The patch of bacterial molybdenum cofactor sulfurase covered by this binder was a mix of loops and short helical stretches, with exposed aromatic rings flanked by charged side chains. A 71-residue minibinder lay across it, making contact mainly through its first two helices. All structures and outcomes here were computed, so every statement about binding is a prediction and not a measurement.

Target sequence: MEYHGLLVLFTVKLLHIYISPEHNYFGHHGKPPGEAPMIEVDEVECVAEKGLVGDRFFGWKEDYKGQVTFFAHEVYERLCEQFQIMGVPPSIFRRNIITKGVDLNTLIGQEFEVQGVRFLGMCECSPCYWMDQAFAEGAEAAMKNNGGLRAKVLSTGALSKES

Starting binder: MTKEELYLEQLGEEMAEILEQNKPIYKKLIKKKGSLEKALKAVKKHMEDEGYSEEAWQIMKELMREEFGNQ

Each candidate was made by mutating the current lead, initially the starting binder, and was compared with it. Residues belong to the binder unless marked as the target's.

The first candidate was p.Leu11Asn/p.Lys28His/p.Lys45Met. Leu11 rested on target Tyr25, Lys28 formed a salt bridge with target Glu137, and Lys45 hydrogen-bonded to the backbone of target Ser126. The change was predicted to destabilize the complex severely, leaving no reliable binding pose. Giving up a hydrophobic contact and both lysines' polar interactions may have been too much.

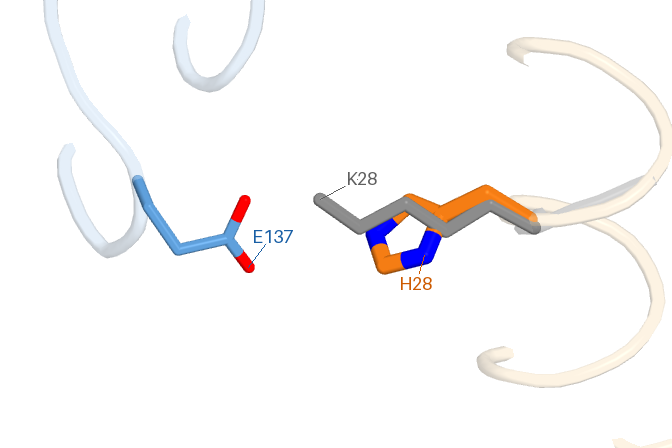
p.Lys28His, overlaid on the earlier pose near target Glu137, with the old side chain gray, the new one orange and target residues blue. Only one of the repeated predictions is pictured each time, with dashes for its possible hydrogen bonds; a bond that most other predictions lack is treated as absent in the text.

In p.Ala42Ile/p.Tyr52Phe, the alanine had sat against target Tyr129 and the tyrosine against target Asn24 and Tyr25. A large destabilization was predicted, and the binder could not be placed with confidence. Isoleucine may have crowded Tyr129, though the lost hydroxyl could also have mattered.

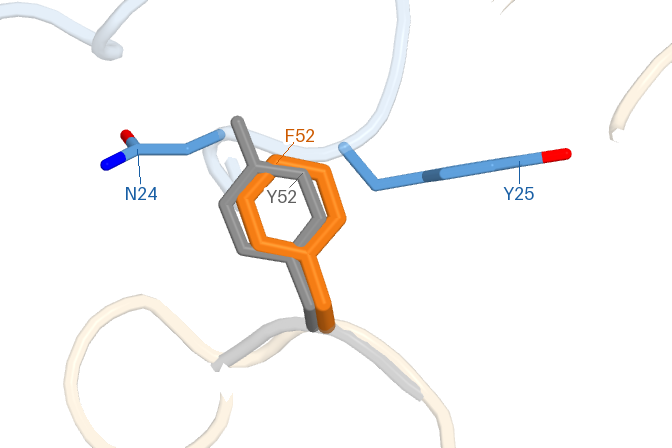
p.Tyr52Phe, overlaid on the earlier pose beside target Asn24 and Tyr25.

Next, p.Leu11Tyr/p.Leu29Phe/p.Val43Ala altered Leu11, on target Tyr25, along with Leu29 and Val43, both on target Tyr129. These mutations were predicted to destabilize the complex greatly. No dependable pose emerged, perhaps because the pocket around Tyr129 had been reshaped from both helices.

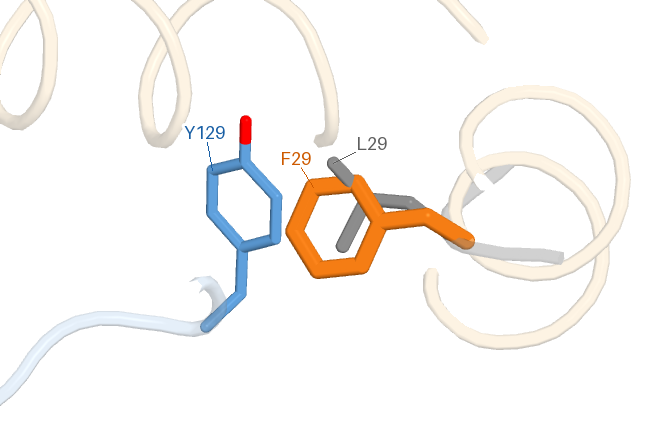
p.Leu29Phe, overlaid on the earlier pose beside target Tyr129.

The same target tyrosines were involved in p.Leu11Val/p.Leu29Glu/p.Ala42Lys, with Leu11 touching Tyr25 and the other two touching Tyr129. The prediction was a much less stable complex with an uncertain pose. Charged side chains are costly to bury and probably made poor neighbors for the Tyr129 ring.

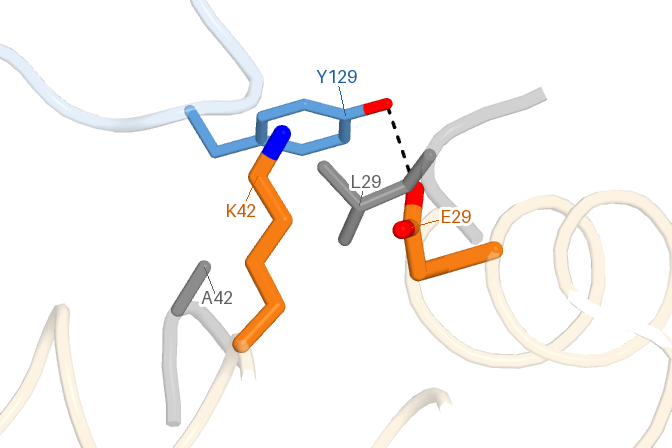
p.Ala42Lys and p.Leu29Glu with target Tyr129.

With p.Ile25Leu/p.Tyr26Leu/p.Val43Ile, everything stayed hydrophobic. Ile25 had contacted target Trp130 and Gln133, while Val43 lay against target Tyr129 and Tyr26 grazed it. This was predicted to destabilize the complex sharply, and no convincing pose remained. Side-chain shape may matter here as much as greasiness.

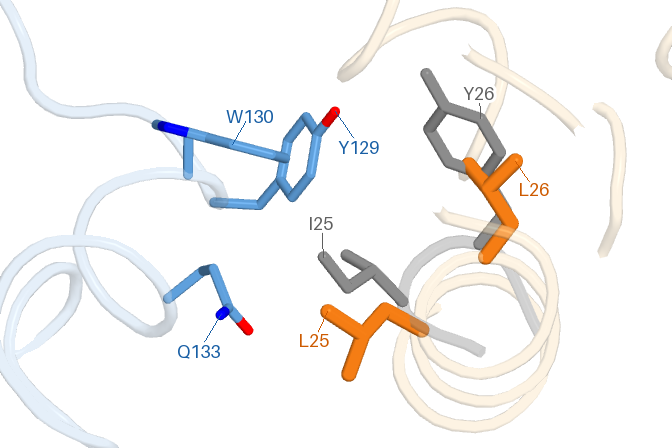
p.Ile25Leu and p.Tyr26Leu, overlaid on the earlier pose near target Tyr129, Trp130 and Gln133.

For p.Asn22Glu/p.Ala39Val/p.Tyr52Phe, Asn22 had brushed target Trp130, Ala39 had no consistent partner, and Tyr52 had met target Asn24 and Tyr25. The trio was predicted to destabilize the complex. Glu22 still skimmed Trp130 and Val39 made no steady contact, but Phe52 kept only Asn24, and Ala42 lost target Tyr129. Looser packing on these target tyrosines plausibly explained the decline.

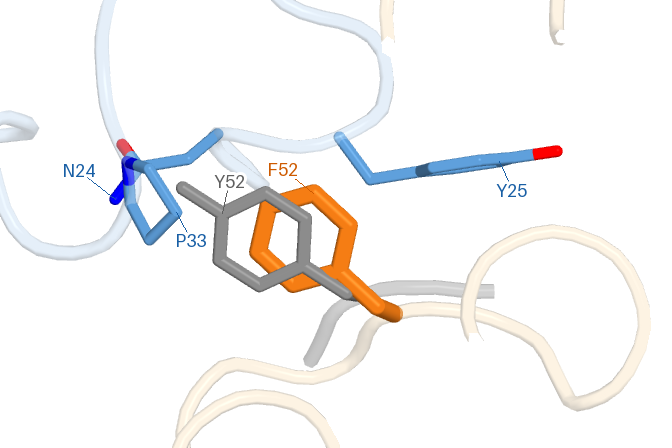
p.Tyr52Phe with target Asn24, Tyr25 and Pro33.

Candidate p.Leu11Phe/p.Leu29Phe/p.Ala56Leu enlarged the leucines on target Tyr25 and Tyr129, plus a third-helix alanine with no regular contact. The modelled complex was strongly destabilized and its pose unreliable. The rigid rings may not have fitted where leucine did.

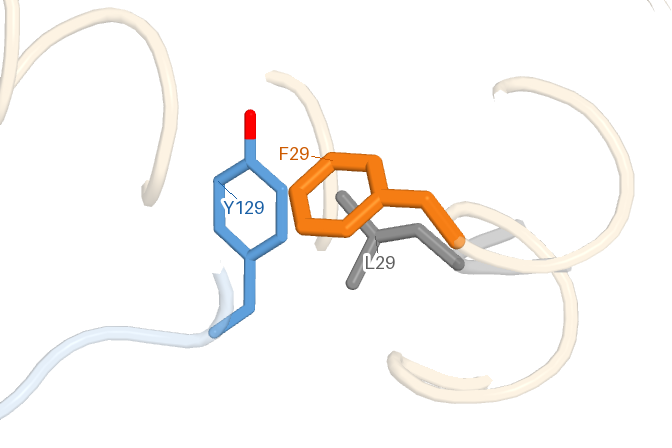
p.Leu29Phe, overlaid on the earlier pose next to target Tyr129.

Along the second helix came p.Lys45Tyr/p.His46Met/p.Asp49Met. Lys45 had bonded to target Ser126, and His46 had nestled against target Cys128, Tyr129 and Trp130. Asp49 only skirted target Arg56, Phe57, Ser126, Cys128 and Arg150. The set was predicted to destabilize the complex heavily, with no trustworthy pose. Losing the centrally placed histidine was one possible cause.

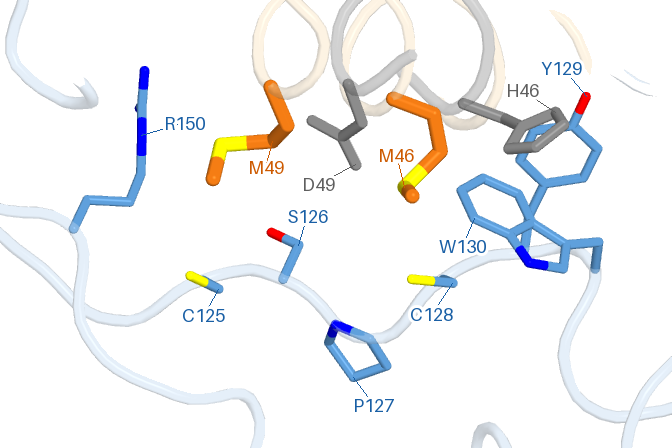
p.His46Met and p.Asp49Met with target Cys125 through Trp130 and Arg150.

In p.Tyr7Leu/p.Ile25Gln/p.Tyr52Lys, Tyr7 had lightly touched target Phe26, Ile25 had covered target Trp130 and Gln133, and Tyr52 had leaned on target Asn24 and Tyr25. Predicted stability fell steeply and the pose became uncertain. Polar replacements probably offered the target's rings too little hydrophobic surface.

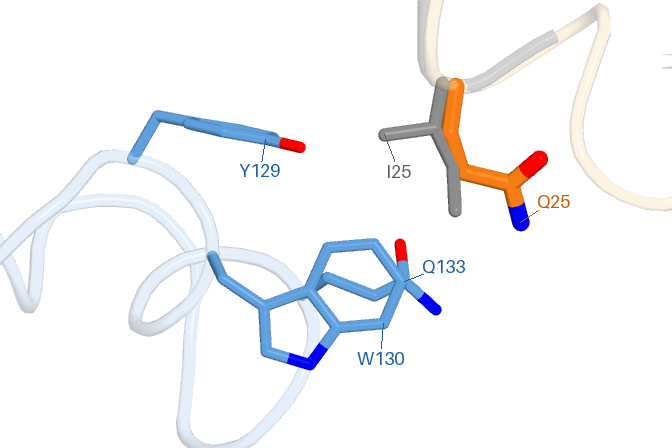
p.Ile25Gln, overlaid on the earlier pose near target Tyr129, Trp130 and Gln133.

Then p.Leu11Val/p.Glu14Tyr/p.Glu50Gln changed the residues on target Tyr25 and Phe26, together with Glu50, which hydrogen-bonded to target Asn24 and formed salt bridges with target Arg56 and Arg94. It was predicted to destabilize the complex badly, yielding no credible pose. Neutral glutamine cannot form salt bridges, which may have contributed.

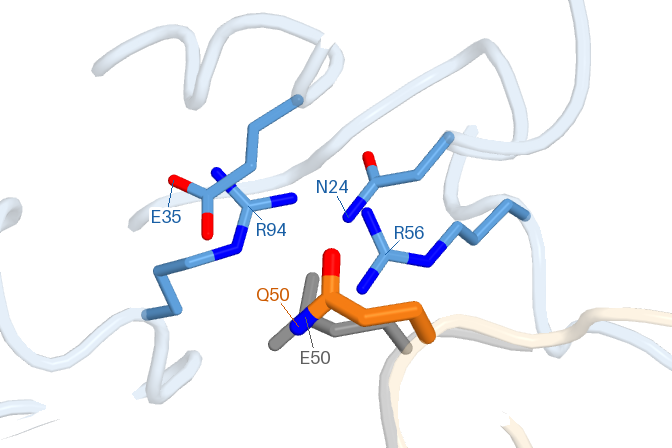
p.Glu50Gln, overlaid on the earlier pose among target Asn24, Glu35, Arg56 and Arg94.

Candidate p.Gln10Glu/p.Asp49Phe/p.Glu62Lys combined two positions lacking steady contacts with Asp49, at the fringe of the target's Arg56 and Ser126 loops. It was predicted to stabilize the complex and became the current lead. Phe49 settled against target Arg94, Arg95 and Cys125, with a backbone hydrogen bond to target Arg56. Lys45 traded its bond to the target's Ser126 backbone for bonds to that serine's side chain and the Pro127 backbone, while Glu50 lost its bridge to Arg56. Glu10 and Lys62 made no steady contact. An aromatic ring suits the flat faces and long stems of arginines, so Phe49 was the likeliest contributor, although it was not tested alone.

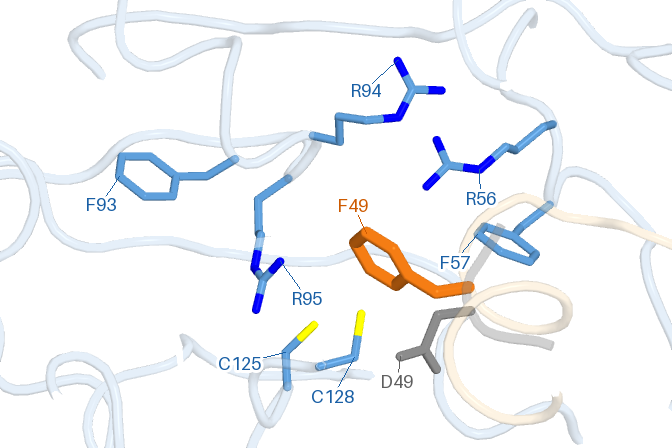
p.Asp49Phe with target Arg56, Phe57, Arg94, Arg95 and Cys125.

From there, p.Glu14Phe/p.Leu29Tyr/p.Phe49Trp replaced Glu14, now just brushing target Tyr25, Phe26 and His28, as well as Leu29 on target Tyr129 and Phe49 by the target arginines. A major destabilization was predicted, without a reliable pose. The combined bulk may have prevented a close fit.

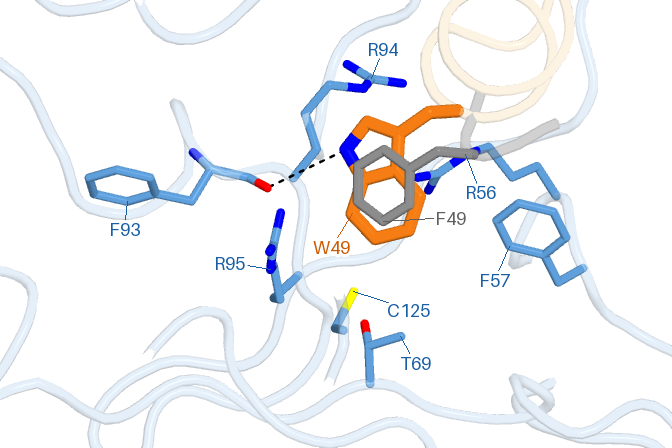
p.Phe49Trp with target Arg56, Phe57, Thr69, Arg94 and Arg95.

On the first helix, p.Glu13Ile/p.Glu14Ala/p.Gln21Lys changed the noncontacting Glu13, the lightly engaged Glu14, and Gln21, which lay on target Pro33. These mutations were predicted to stabilize the complex and were carried forward. Ala14 now met Pro33, Ile13 and Lys21 had no steady partners, and His46 lost a hydrogen bond to target Tyr129. A small, helix-favoring alanine may have allowed a closer approach, but the contacts did not clearly explain the gain.

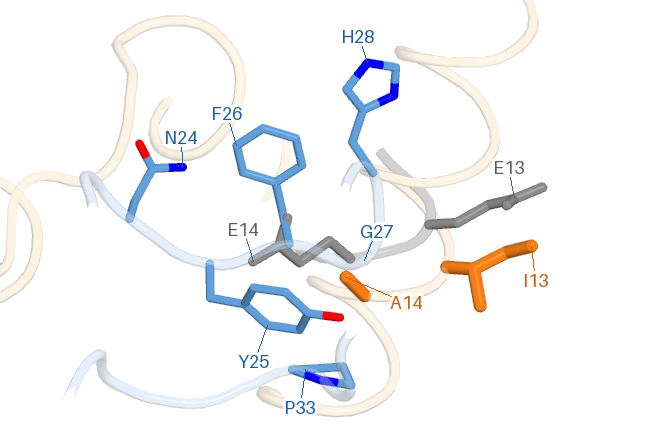
p.Glu14Ala and p.Glu13Ile with target Asn24 through His28 and Pro33.

In p.Met15Ala/p.Lys45Arg/p.Phe49Trp, Met15 had grazed target Tyr25 and Phe26, Lys45 had engaged target Ser126, Pro127 and Cys128, and Phe49 had occupied its arginine-lined site. The candidate was predicted to destabilize the complex. Yet Ala15 touched Phe26, Arg45 bonded to the Ser126 and Pro127 backbone, and Trp49 kept the old contacts while reaching target Phe57 and Thr69. Lys32 also gained a salt bridge to target Glu140, and Ala56 met Phe26. These added contacts left the decline unexplained.

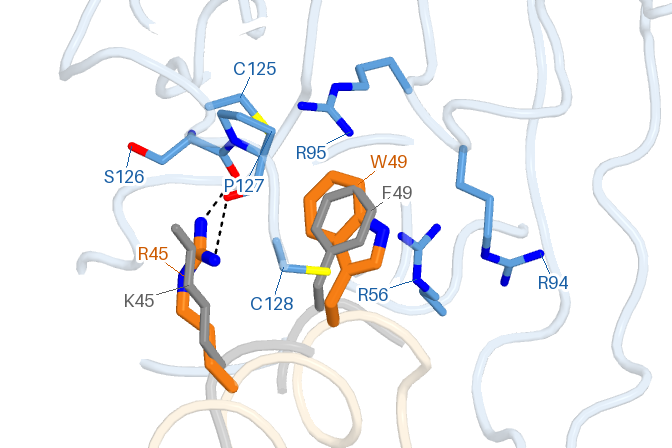
p.Phe49Trp and p.Lys45Arg with target Arg56, Arg94, Arg95 and Cys125 through Cys128.

With p.Lys32Arg/p.Phe49Ile/p.Ser53Ile, the changes fell on the lysine paired with target Asp132, the ring against target Arg94, Arg95 and Cys125, and a loop serine with no steady contact. The complex was predicted to be far less stable, and its pose was doubtful. Branched isoleucine may have been a poor substitute for the flat ring.

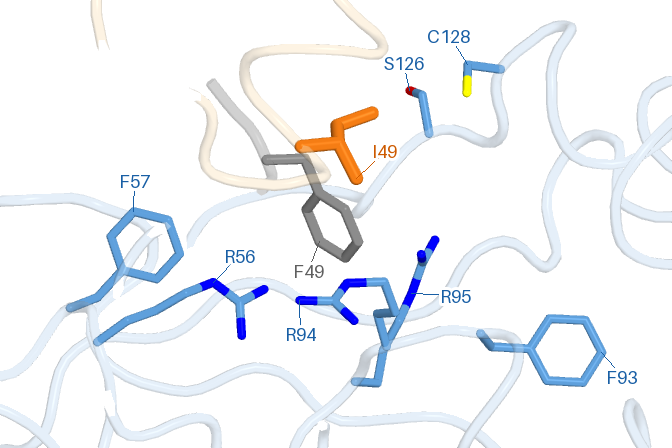
p.Phe49Ile with target Arg56, Phe57, Arg94, Arg95 and Cys128.

The pair p.Leu6Lys/p.Glu17Pro replaced a leucine without regular contacts and a glutamate lying against target Pro33. It was predicted to stabilize the complex, making this the current lead. Neither new residue steadily touched the target. However, Ala14 gained contact with target Tyr25, Tyr52 hydrogen-bonded to target His23, and Ser53 made a backbone hydrogen bond with Tyr25. Proline often bends a helix, so the benefit may have come indirectly from reseating the binder.

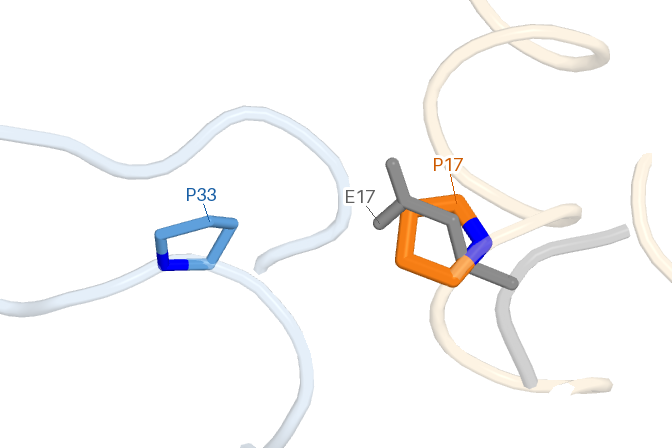
p.Glu17Pro with target Pro33.

Candidate p.Asn22Asp/p.Ile25Phe/p.Ala42Glu altered Asn22 and Ile25, both now on target Trp130, and Ala42 on target Tyr129. It was predicted to destabilize the complex markedly, and no firm pose was found. New negative charges and extra bulk probably suited these closely covered rings poorly.

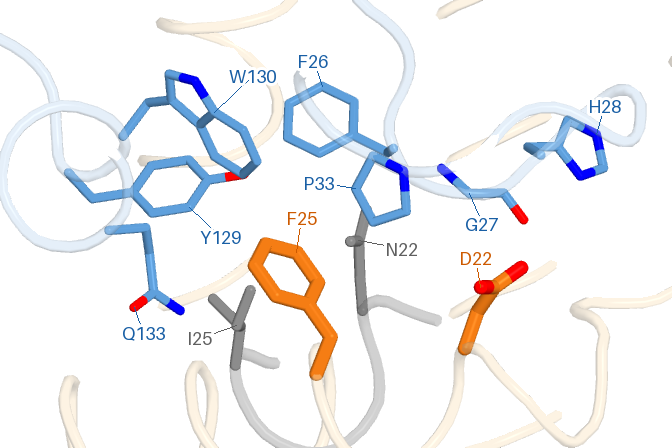
p.Ile25Phe and p.Asn22Asp with target Pro33, Tyr129, Trp130 and Gln133.

In p.Leu29Tyr/p.Glu48Phe, Leu29 had pressed on target Tyr129, while Glu48 made only glancing contact with target Phe57. Once more a large destabilization was predicted, with the pose unresolved. Every replacement of Leu29 had fared this way, suggesting a snug fit for leucine, though other mutations always came along.

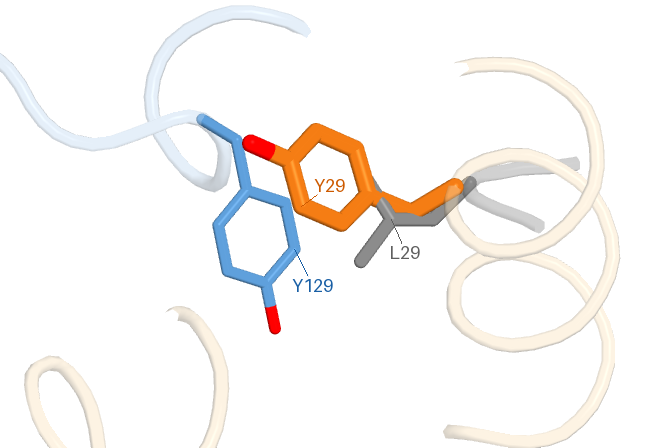
p.Leu29Tyr with target Tyr129.

The best design overall was therefore the lead produced by p.Leu6Lys/p.Glu17Pro, which also carried p.Gln10Glu/p.Asp49Phe/p.Glu62Lys and p.Glu13Ile/p.Glu14Ala/p.Gln21Lys. It was predicted to form a far more stable complex than the starting binder, with a confidently modelled interface.

Final binder: MTKEEKYLEELGIAMAPILEKNKPIYKKLIKKKGSLEKALKAVKKHMEFEGYSEEAWQIMKKLMREEFGNQ

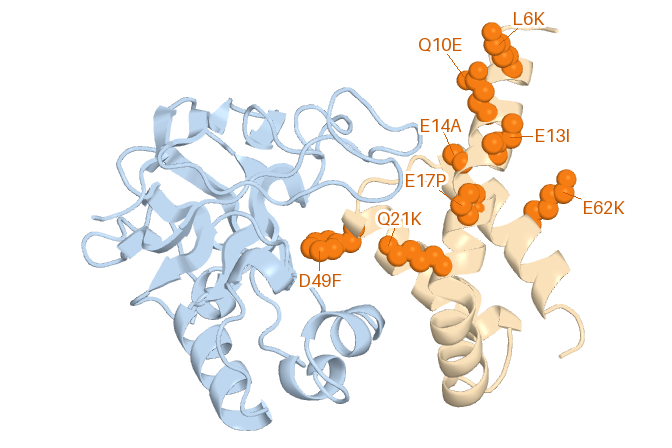
The whole final complex, with the target pale blue, the binder pale orange and side chains differing from the start as orange spheres.

The predictions favored a close, mostly aliphatic fit around target Tyr129 and Trp130, supplied by Ile25, Leu29, Ala42 and Val43, with Asn22 and His46 alongside. At target Tyr25 and Phe26, they favored Leu11 and a small Ala14, supported by Tyr7, Glu10 and Ala56, with hydrogen bonds from Tyr52 and Ser53 to that target loop. Position 49 did best as phenylalanine against target Arg94, Arg95 and Cys125.

Around these contacts, the favored design matched charges: Lys21 with target Glu35, Lys28 and Lys32 with target Glu137, Lys32 also with target Asp132, and Glu50 with target Arg94. Lys45 bonded to the target's Pro127 backbone.

Because mutations always came in groups, no single preference was isolated. Still, the predictions argued against added bulk or charge beside target Tyr129, against replacing Leu11, Ile25 or Tyr52, and against stripping charge from the salt bridges. They favored keeping that core intact and adjusting the loosely engaged positions around it.